Researcher: The target is the S subunit of a restriction endonuclease from Bacillota, or possibly one domain of it.

Its sequence is: MKMVRGGANDKVYQVEWKTLGEVCDVRDGTHDSPNKKAFGKYLITSKNVKNGSINFDSAYFISESDFDNINKRSKVDIDDLLFTMIGTVGEIAHITEEPDFAIKNVGLIKTQSRILARYLLHYLQSTYAKDYISSNSSKGSQVFLGLGKLRNFPIPYVEPKIQSRIVQVLDNFDTVCNDLNIGLPKEIELRQKQYEYFREKLLTFVAEGEYTESRVE

The starting minibinder is: NDEEEEEEEEEEDREWEEFMKGFLKLKNQILDLMRQIKKIKNDDDDDESEEEKKKRIKALKKKILDLLKKMAKYALNYFIRFMLKRKLRKLRQ

In silico complex, binder last:
Amino acid sequence: MKMVRGGANDKVYQVEWKTLGEVCDVRDGTHDSPNKKAFGKYLITSKNVKNGSINFDSAYFISESDFDNINKRSKVDIDDLLFTMIGTVGEIAHITEEPDFAIKNVGLIKTQSRILARYLLHYLQSTYAKDYISSNSSKGSQVFLGLGKLRNFPIPYVEPKIQSRIVQVLDNFDTVCNDLNIGLPKEIELRQKQYEYFREKLLTFVAEGEYTESRVE
Amino acid sequence: NDEEEEEEEEEEDREWEEFMKGFLKLKNQILDLMRQIKKIKNDDDDDESEEEKKKRIKALKKKILDLLKKMAKYALNYFIRFMLKRKLRKLRQ
Repeated sequence: MKMVRGGANDKVYQVEWKTLGEVCDVRDGTHDSPNKKAFGKYLITSKNVKNGSINFDSAYFISESDFDNINKRSKVDIDDLLFTMIGTVGEIAHITEEPDFAIKNVGLIKTQSRILARYLLHYLQSTYAKDYISSNSSKGSQVFLGLGKLRNFPIPYVEPKIQSRIVQVLDNFDTVCNDLNIGLPKEIELRQKQYEYFREKLLTFVAEGEYTESRVE
Repeated sequence: NDEEEEEEEEEEDREWEEFMKGFLKLKNQILDLMRQIKKIKNDDDDDESEEEKKKRIKALKKKILDLLKKMAKYALNYFIRFMLKRKLRKLRQ
């Protein structure tokens, strides 16, 4: 015996998709090649952004004049995200300490919000985000994702209160997994996979909702 | 109506707080198990062999994995219920 439920109202909710450019001011660093100096201010490129952090060991120095010039348009602030656009596309670093560097060929997502920065950091590592990167990156001598494609990055937008709740859960889970990696190194891969699995399930649910029936015919 | 909407928001906040308390409790259980493993590794107790220590550590690692899975399911179930309640509220409007 078949139970009849509501009709078209069985659609759960519509996900509000915004572009990254609608949510944040999105810029990039200089495309120029300033003269390298023996001392001065750091210039950070994609090769310096790995594993969620910035490696200064191989970074170039530039003059203070070039630094000031670059920063007229692409000054990095706390809670900005750096996004690699060339070579290894999609490495992300969240700026949590006062920065003292300029950027070249690196995406700059100016969130102006710790919560939004954390929300985007988690989302941009998801399978949804990786699929967009793969589909929209140019191929050639180097893989690259242009600024326009970065600005057009589709974001499943939820209100700040919900962002905060998702962030709190994901940050706490990530912290536990990182603590386990430090304390139990031989089991690292398995525990990180649990965090990644949970991140994927939660963010997939946020992005797709329960809307499974498209309007077809 | 504003009064009904305010009451529903208060219930959502209370449910979030109850959820987060339970979620953090699971996190703390994992951290406690990690401390127990460190204590076993550093213990020079002559009454327990290295093989007995390995067996205890293996059991604790399994509990940690089970708790990680429990944390994930607990959180996912919360967000599923939360979104379903929001859907039902919108349908009443």

Where does it sit?

Modeller: Its two helices lie along a mostly helical stretch of the target, from about E159 to F205, and reach a loop around target V12 and Y13. The structures are computed, as is every verdict on whether an edit helps, harms or preserves binding. Each variant is compared with the parent, the best design so far.

Researcher: Take M34→E, K41→R, A75→I and L84→I. Binder M34 rests on target D179 and L180, K41 grazes G183 and L184, A75 meets F198, and L84 has no steady partner. Can this variant out-bind the parent?

Modeller: No, it is predicted to fall short. E34 forms a salt bridge with target R191 but sits near the like-charged D179. R41 hydrogen-bonds to the target's I182 backbone, and I75 adds V169 and F173. Charge repulsion and lost hydrophobic contact with target L180 and L184 may outweigh those gains, though no edit is isolated.

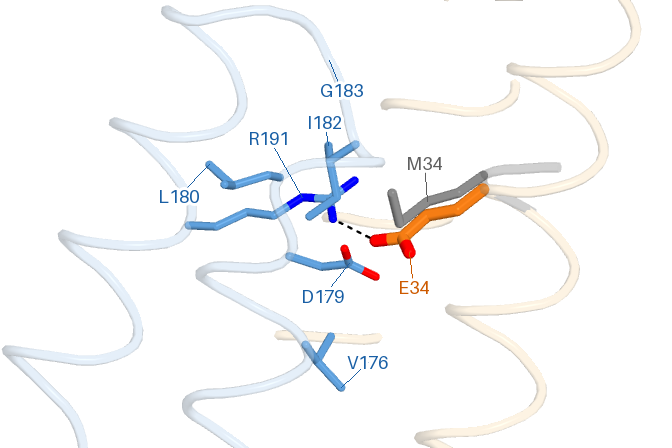
M34→E near target D179, L180 and R191, with the old side chain gray, the new one orange and target residues blue. Throughout, dashed lines are the polar contacts of just the one model drawn; a bond that most other predictions lack is treated as absent in the text.

Researcher: Next are E8→F, E11→Q, M83→L and K87→A. Binder E8 and E11 lack steady contacts, M83 touches target Y13 and F205, and K87 touches V12 and hydrogen-bonds to the D10 backbone. What happens to affinity?

Modeller: Predicted affinity is about the same. L83 adds target M1 and I162, while A87 gives up the hydrogen bond and meets M3. F8 and Q11 stay unengaged. Gains and losses may cancel.

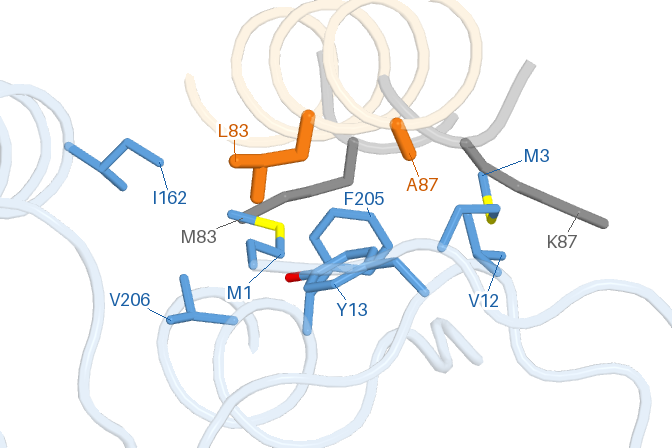
M83→L and K87→A among target M3, V12, Y13 and F205.

Researcher: What does M83→F alone, at that spot against target Y13 and F205, do to the strength of the complex?

Modeller: It strengthens the modelled complex, so this becomes the parent. F83 keeps both partners and reaches target V158, while binder I80 gains Y211 and L84 gains V12. A broad, rigid ring probably fills this aromatic patch better than flexible methionine.

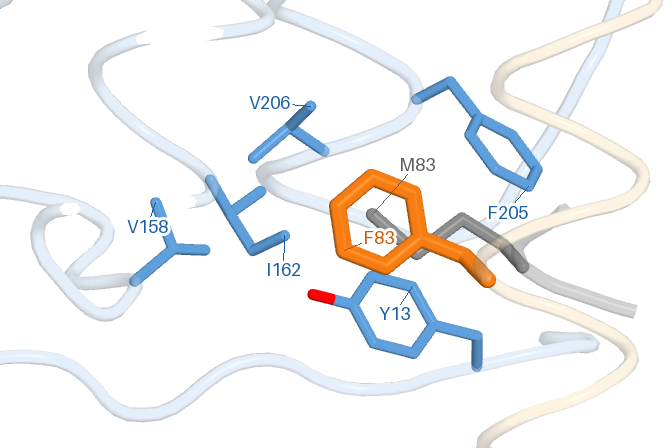
M83→F beside target Y13, V158 and F205.

Researcher: Consider E12→Y, W16→L, K69→F and L76→D. Binder E12 skims target R165, W16 covers R165, Q168 and V169, K69 now has no steady partner, and L76 leans on K201. If built, would this beat the parent?

Modeller: Probably not; it is predicted to be far worse. No reliable bound arrangement emerges, so new contacts can't be described. Losing tryptophan's broad surface, or putting a carboxylate near target F198 and L202, could each be responsible.

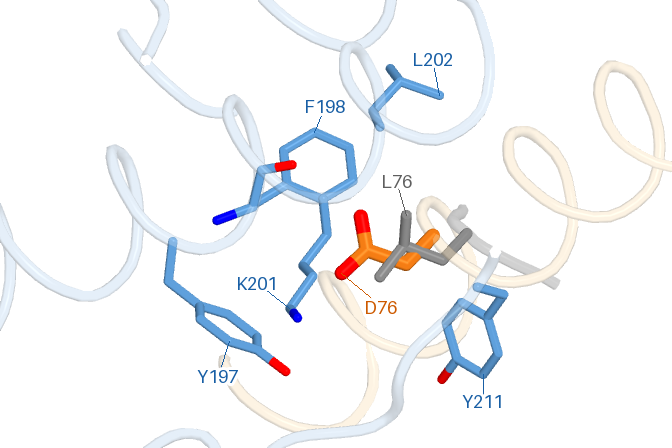
L76→D, laid onto the parent's pose, near target F198, K201 and L202.

Researcher: Binder A75 touches target F198. Does A75→F leave the target held more firmly?

Modeller: No, about as firmly, by prediction. F75 also reaches target V169, L170 and F173, but binder I30, I37 and L84 lose contacts. The ring seems to fit at the expense of packing elsewhere.

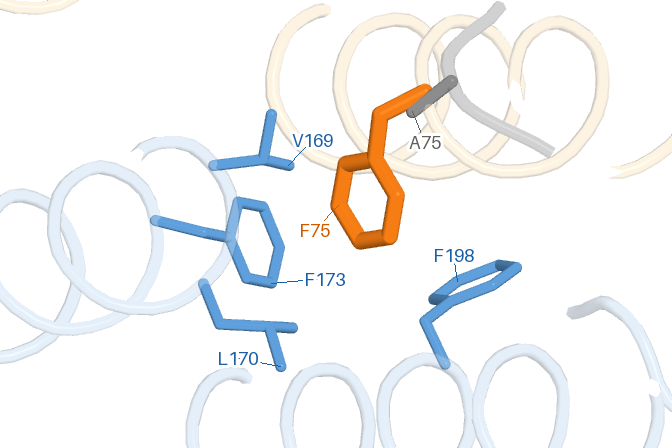
A75→F among target V169, L170, F173 and F198.

Researcher: Now L24→Q, K69→E, I80→M and L84→E. Binder L24 brushes target N172, K69 is free, I80 contacts F205 and Y211, and L84 contacts V12. Can this out-bind the parent?

Modeller: No, the prediction is a tie. Q24 still brushes target N172, M80 keeps only F205, and neither glutamate finds a steady partner. Binder F83 also loses Y13. The contacts don't explain why these losses cost so little.

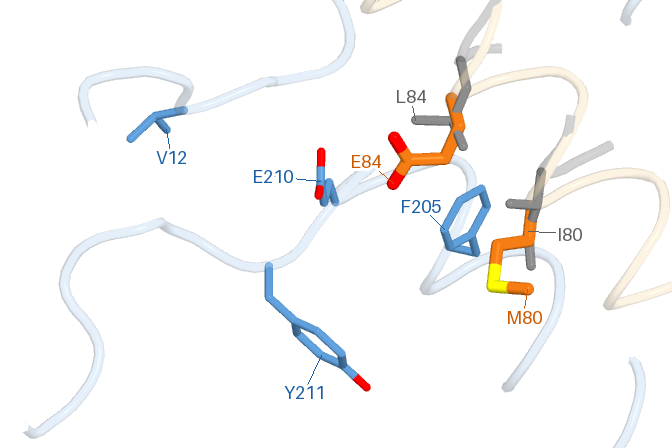
I80→M and L84→E near target V12, F205 and Y211.

Researcher: What does L76→I do to affinity, given that the leucine lies against target K201?

Modeller: It leaves predicted affinity about where it was. I76 keeps target K201 and adds F198 and Y211, while binder I30 loses L180. A similarly sized hydrophobic side chain apparently does the same job.

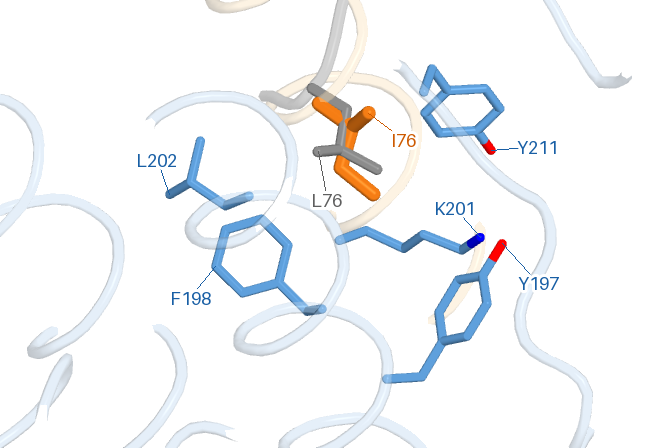
L76→I beside target F198, K201 and Y211.

Researcher: Take I30→M, K69→W, I80→A and F83→L. Binder I30 touches target V176 and L180, K69 nothing steadily, I80 both F205 and Y211, and F83 the patch of Y13, V158 and F205. What happens to the complex?

Modeller: It is predicted to weaken. W69 gains target Q194 and Y197, but M30 loses L180 and L83 loses V158. A80 retains its partners with less side chain to offer. Shrinking positions 80 and 83 together probably underfills the patch, consistent with phenylalanine's earlier benefit.

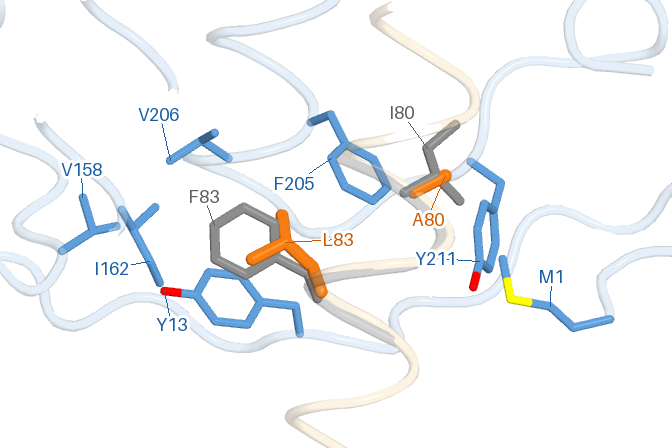
F83→L and I80→A near target Y13, V158, F205 and Y211.

Researcher: Binder K38 has no steady target contact. Would a K38→R variant beat the parent?

Modeller: Probably not; they come out even in the prediction. R38 finds no partner either and keeps the same charge, so the target likely notices little.

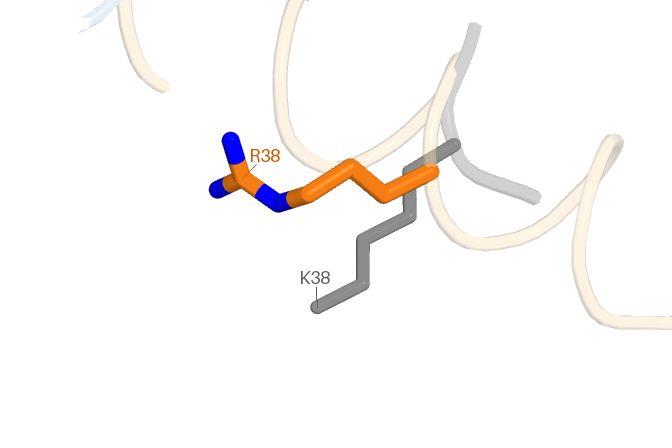
K38→R, with no target residue close enough to draw.

Researcher: Next come D13→N, L31→F, M71→R and I80→H. Binder D13 forms salt bridges with target K161 and R165, L31 grazes D179, M71 rests on F173, and I80 on F205 and Y211. Is the target held more firmly?

Modeller: No, less firmly in the model. F31 gains target V176, but N13 reduces the salt bridges to hydrogen bonds, R71 only skims F173 and its neighbours, and H80 loses Y211. Weaker charge pairing and polar groups on hydrophobic surfaces are plausible causes that can't be separated here.

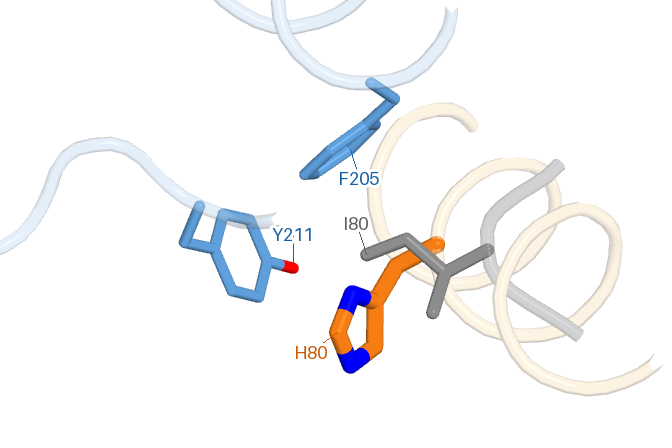
I80→H next to target F205 and Y211.

Researcher: What about E51→A, L65→R, L76→I and K87→A? Binder E51 is unengaged, L65 touches target L190, L76 touches K201, and K87 touches V12 and Y13. Can it out-bind the parent?

Modeller: No, they are predicted to tie. A51 stays unengaged, R65 leaves target L190 and just reaches Q194, I76 adds F198, and A87 keeps only Y13. Positions 65 and 87 appear fairly forgiving.

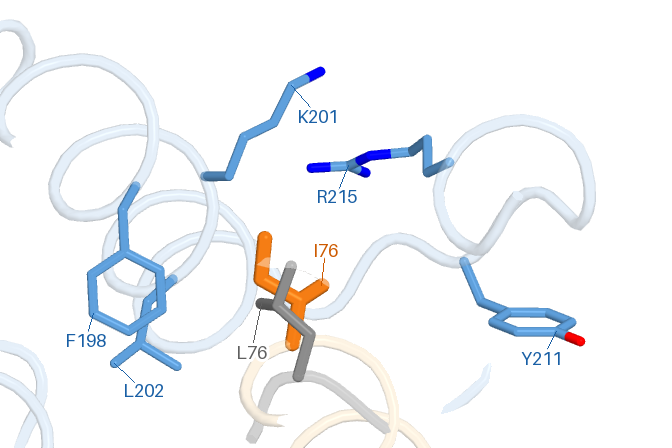
L76→I near target F198, K201 and L202.

Researcher: Now K41→Q, D46→G, K61→N and I80→V. Binder K41 brushes target G183 and L184, D46 sits unpartnered in the loop between the helices, K61 lies on E187, and I80 on F205 and Y211. What happens to affinity?

Modeller: Predicted affinity rises, and all these edits pass into the new parent. Q41 hydrogen-bonds to the target's G183 backbone. N61 keeps E187 and hydrogen-bonds to R191, V80 keeps its partners and adds V12, and G46 makes no steady contact. A neutral amide may suit the neighbourhood of target R191 better than a positive lysine, but no single edit can take the credit.

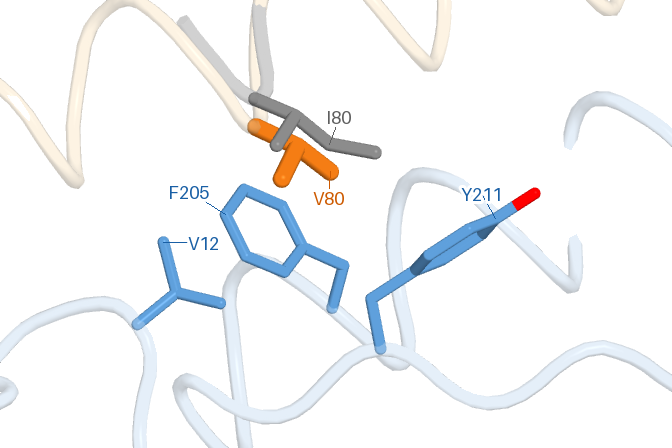
I80→V among target V12, F205 and Y211.

Researcher: Binder M34 now spans target V176, D179 and I182. What does M34→L do to the strength of the complex?

Modeller: Nothing notable is predicted. L34 keeps only target I182, while binder Q41 settles against G183. Staying hydrophobic may be enough here.

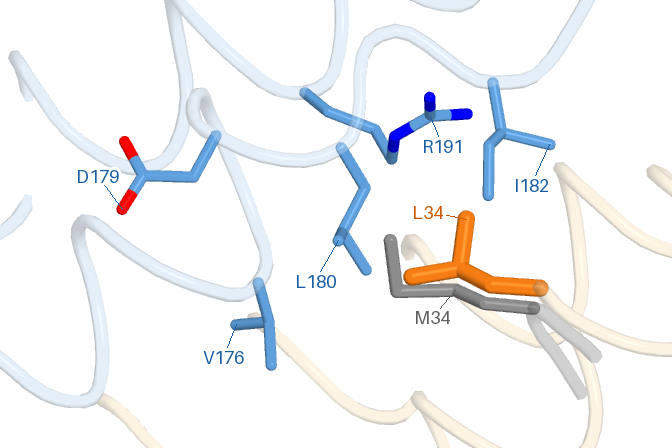
M34→L near target V176, D179 and I182.

Researcher: In this parent, binder K38 touches target I182. Would K38→R beat it?

Modeller: Probably not; the two are expected to be even. R38 touches the same residue, presumably through the hydrocarbon stem that lysine and arginine share.

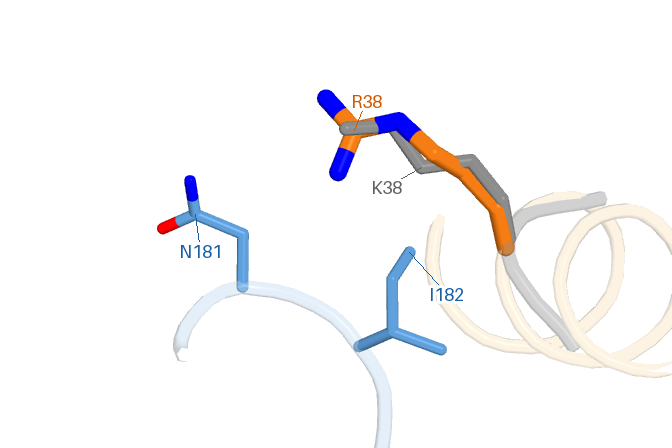
K38→R beside target N181 and I182.

Researcher: Binder K54 lies against target L184. Does K54→E give a firmer hold?

Modeller: No, the computed hold is much the same. E54 still meets target L184, suggesting that this contact depends little on charge.

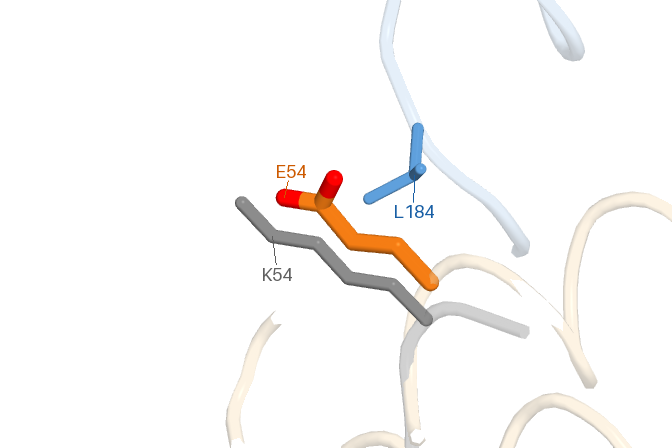
K54→E next to target L184.

Researcher: Take E9→R, F23→T, L68→F and L76→K. Binder E9 now forms a salt bridge with target K161, and F23 covers V169, N172 and F173. L68 touches F173, C177, R191 and Q194, while L76 touches F198, K201, L202 and Y211. Can this out-bind the parent?

Modeller: No, it falls short in the prediction. F68 loses target R191 but spreads to V176, Y195 and F198. R9 and K76 have no steady partners, and T23 only grazes N172. The lost salt bridge and hydrophobic packing probably outweigh anything F68 adds. Both charged replacements at position 76 appear in poorer variants, though always alongside other edits.

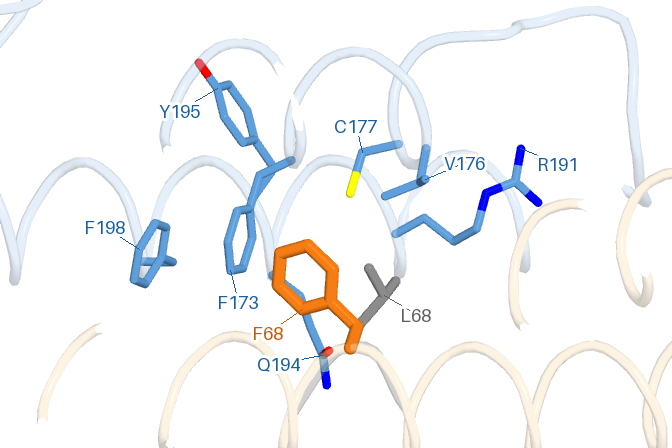
L68→F among target F173, C177, Q194, Y195 and F198.

Researcher: Consider I57→Y, L76→V, L84→I and L91→F. Binder I57 touches target L184, L76 sits among F198, K201, L202 and Y211, L84 meets V12, and L91 is free. What do they do to affinity?

Modeller: Predicted affinity stays about level. Y57 hydrogen-bonds to target E187 and the L184 backbone, but binder Q41 loses its bond to G183. V76 loses only L202, I84 keeps V12, and F91 remains free. The new bonds may simply offset the losses.

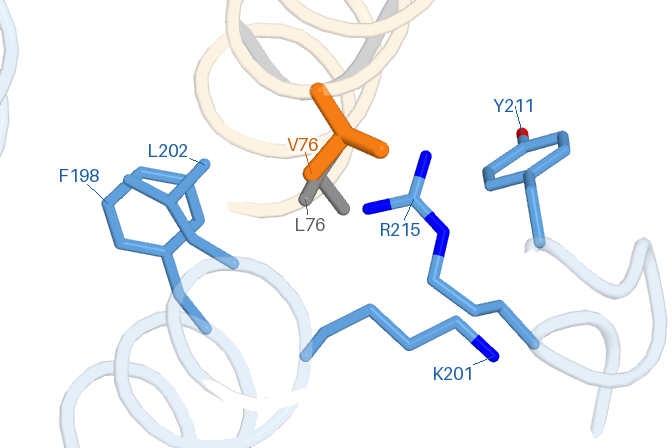
L76→V near target F198, K201, L202 and Y211.

Researcher: Which design is best overall?

Modeller: The one carrying M83→F together with K41→Q, D46→G, K61→N and I80→V. It is predicted to bind better than the start, and its modelled interface is confident.

Its sequence is: NDEEEEEEEEEEDREWEEFMKGFLKLKNQILDLMRQIKKIQNDDDGDESEEEKKKRIKALNKKILDLLKKMAKYALNYFVRFFLKRKLRKLRQ

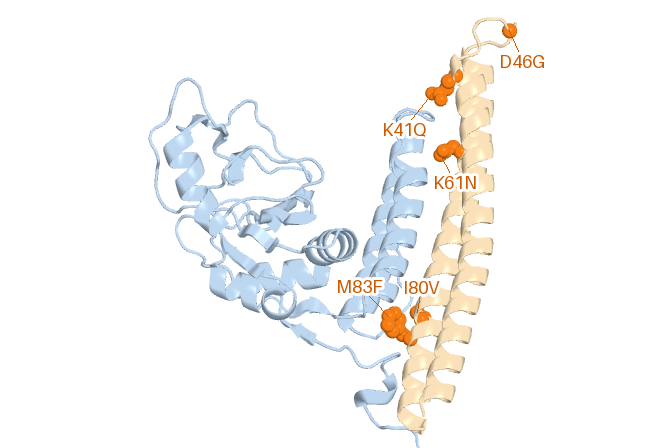
The final complex, with the target pale blue, the binder pale orange and side chains that differ from the start as orange spheres.

Researcher: So what does this target want from a binder?

Modeller: The predictions favor a long hydrophobic face with polar contacts toward its ends. Binder W16, F19, F23, L68, M71, A72 and F79 cover the target's surface around V169, F173 and F198. The clearest preference, shown by a single edit, is phenylalanine at binder position 83, against target Y13 and F205. Nearby, position 76 accepts leucine, isoleucine or valine, and position 80 suits a medium-sized hydrophobic residue, with valine in the best design.

The polar evidence comes from combined edits. It favors acidic residues at binder positions 9 and 13, facing target K161 and R165, and amides at 41 and 61, reaching the target's G183 backbone and R191.

On the same combined evidence, avoid charge at binder positions 71 and 76, an acid at 34 beside target D179, alanine or histidine at 80, and shrinking the aromatics at 16, 23 and 83. Extra contacts alone are not enough: a bulkier residue at 75 touches more of the target without improving predicted binding.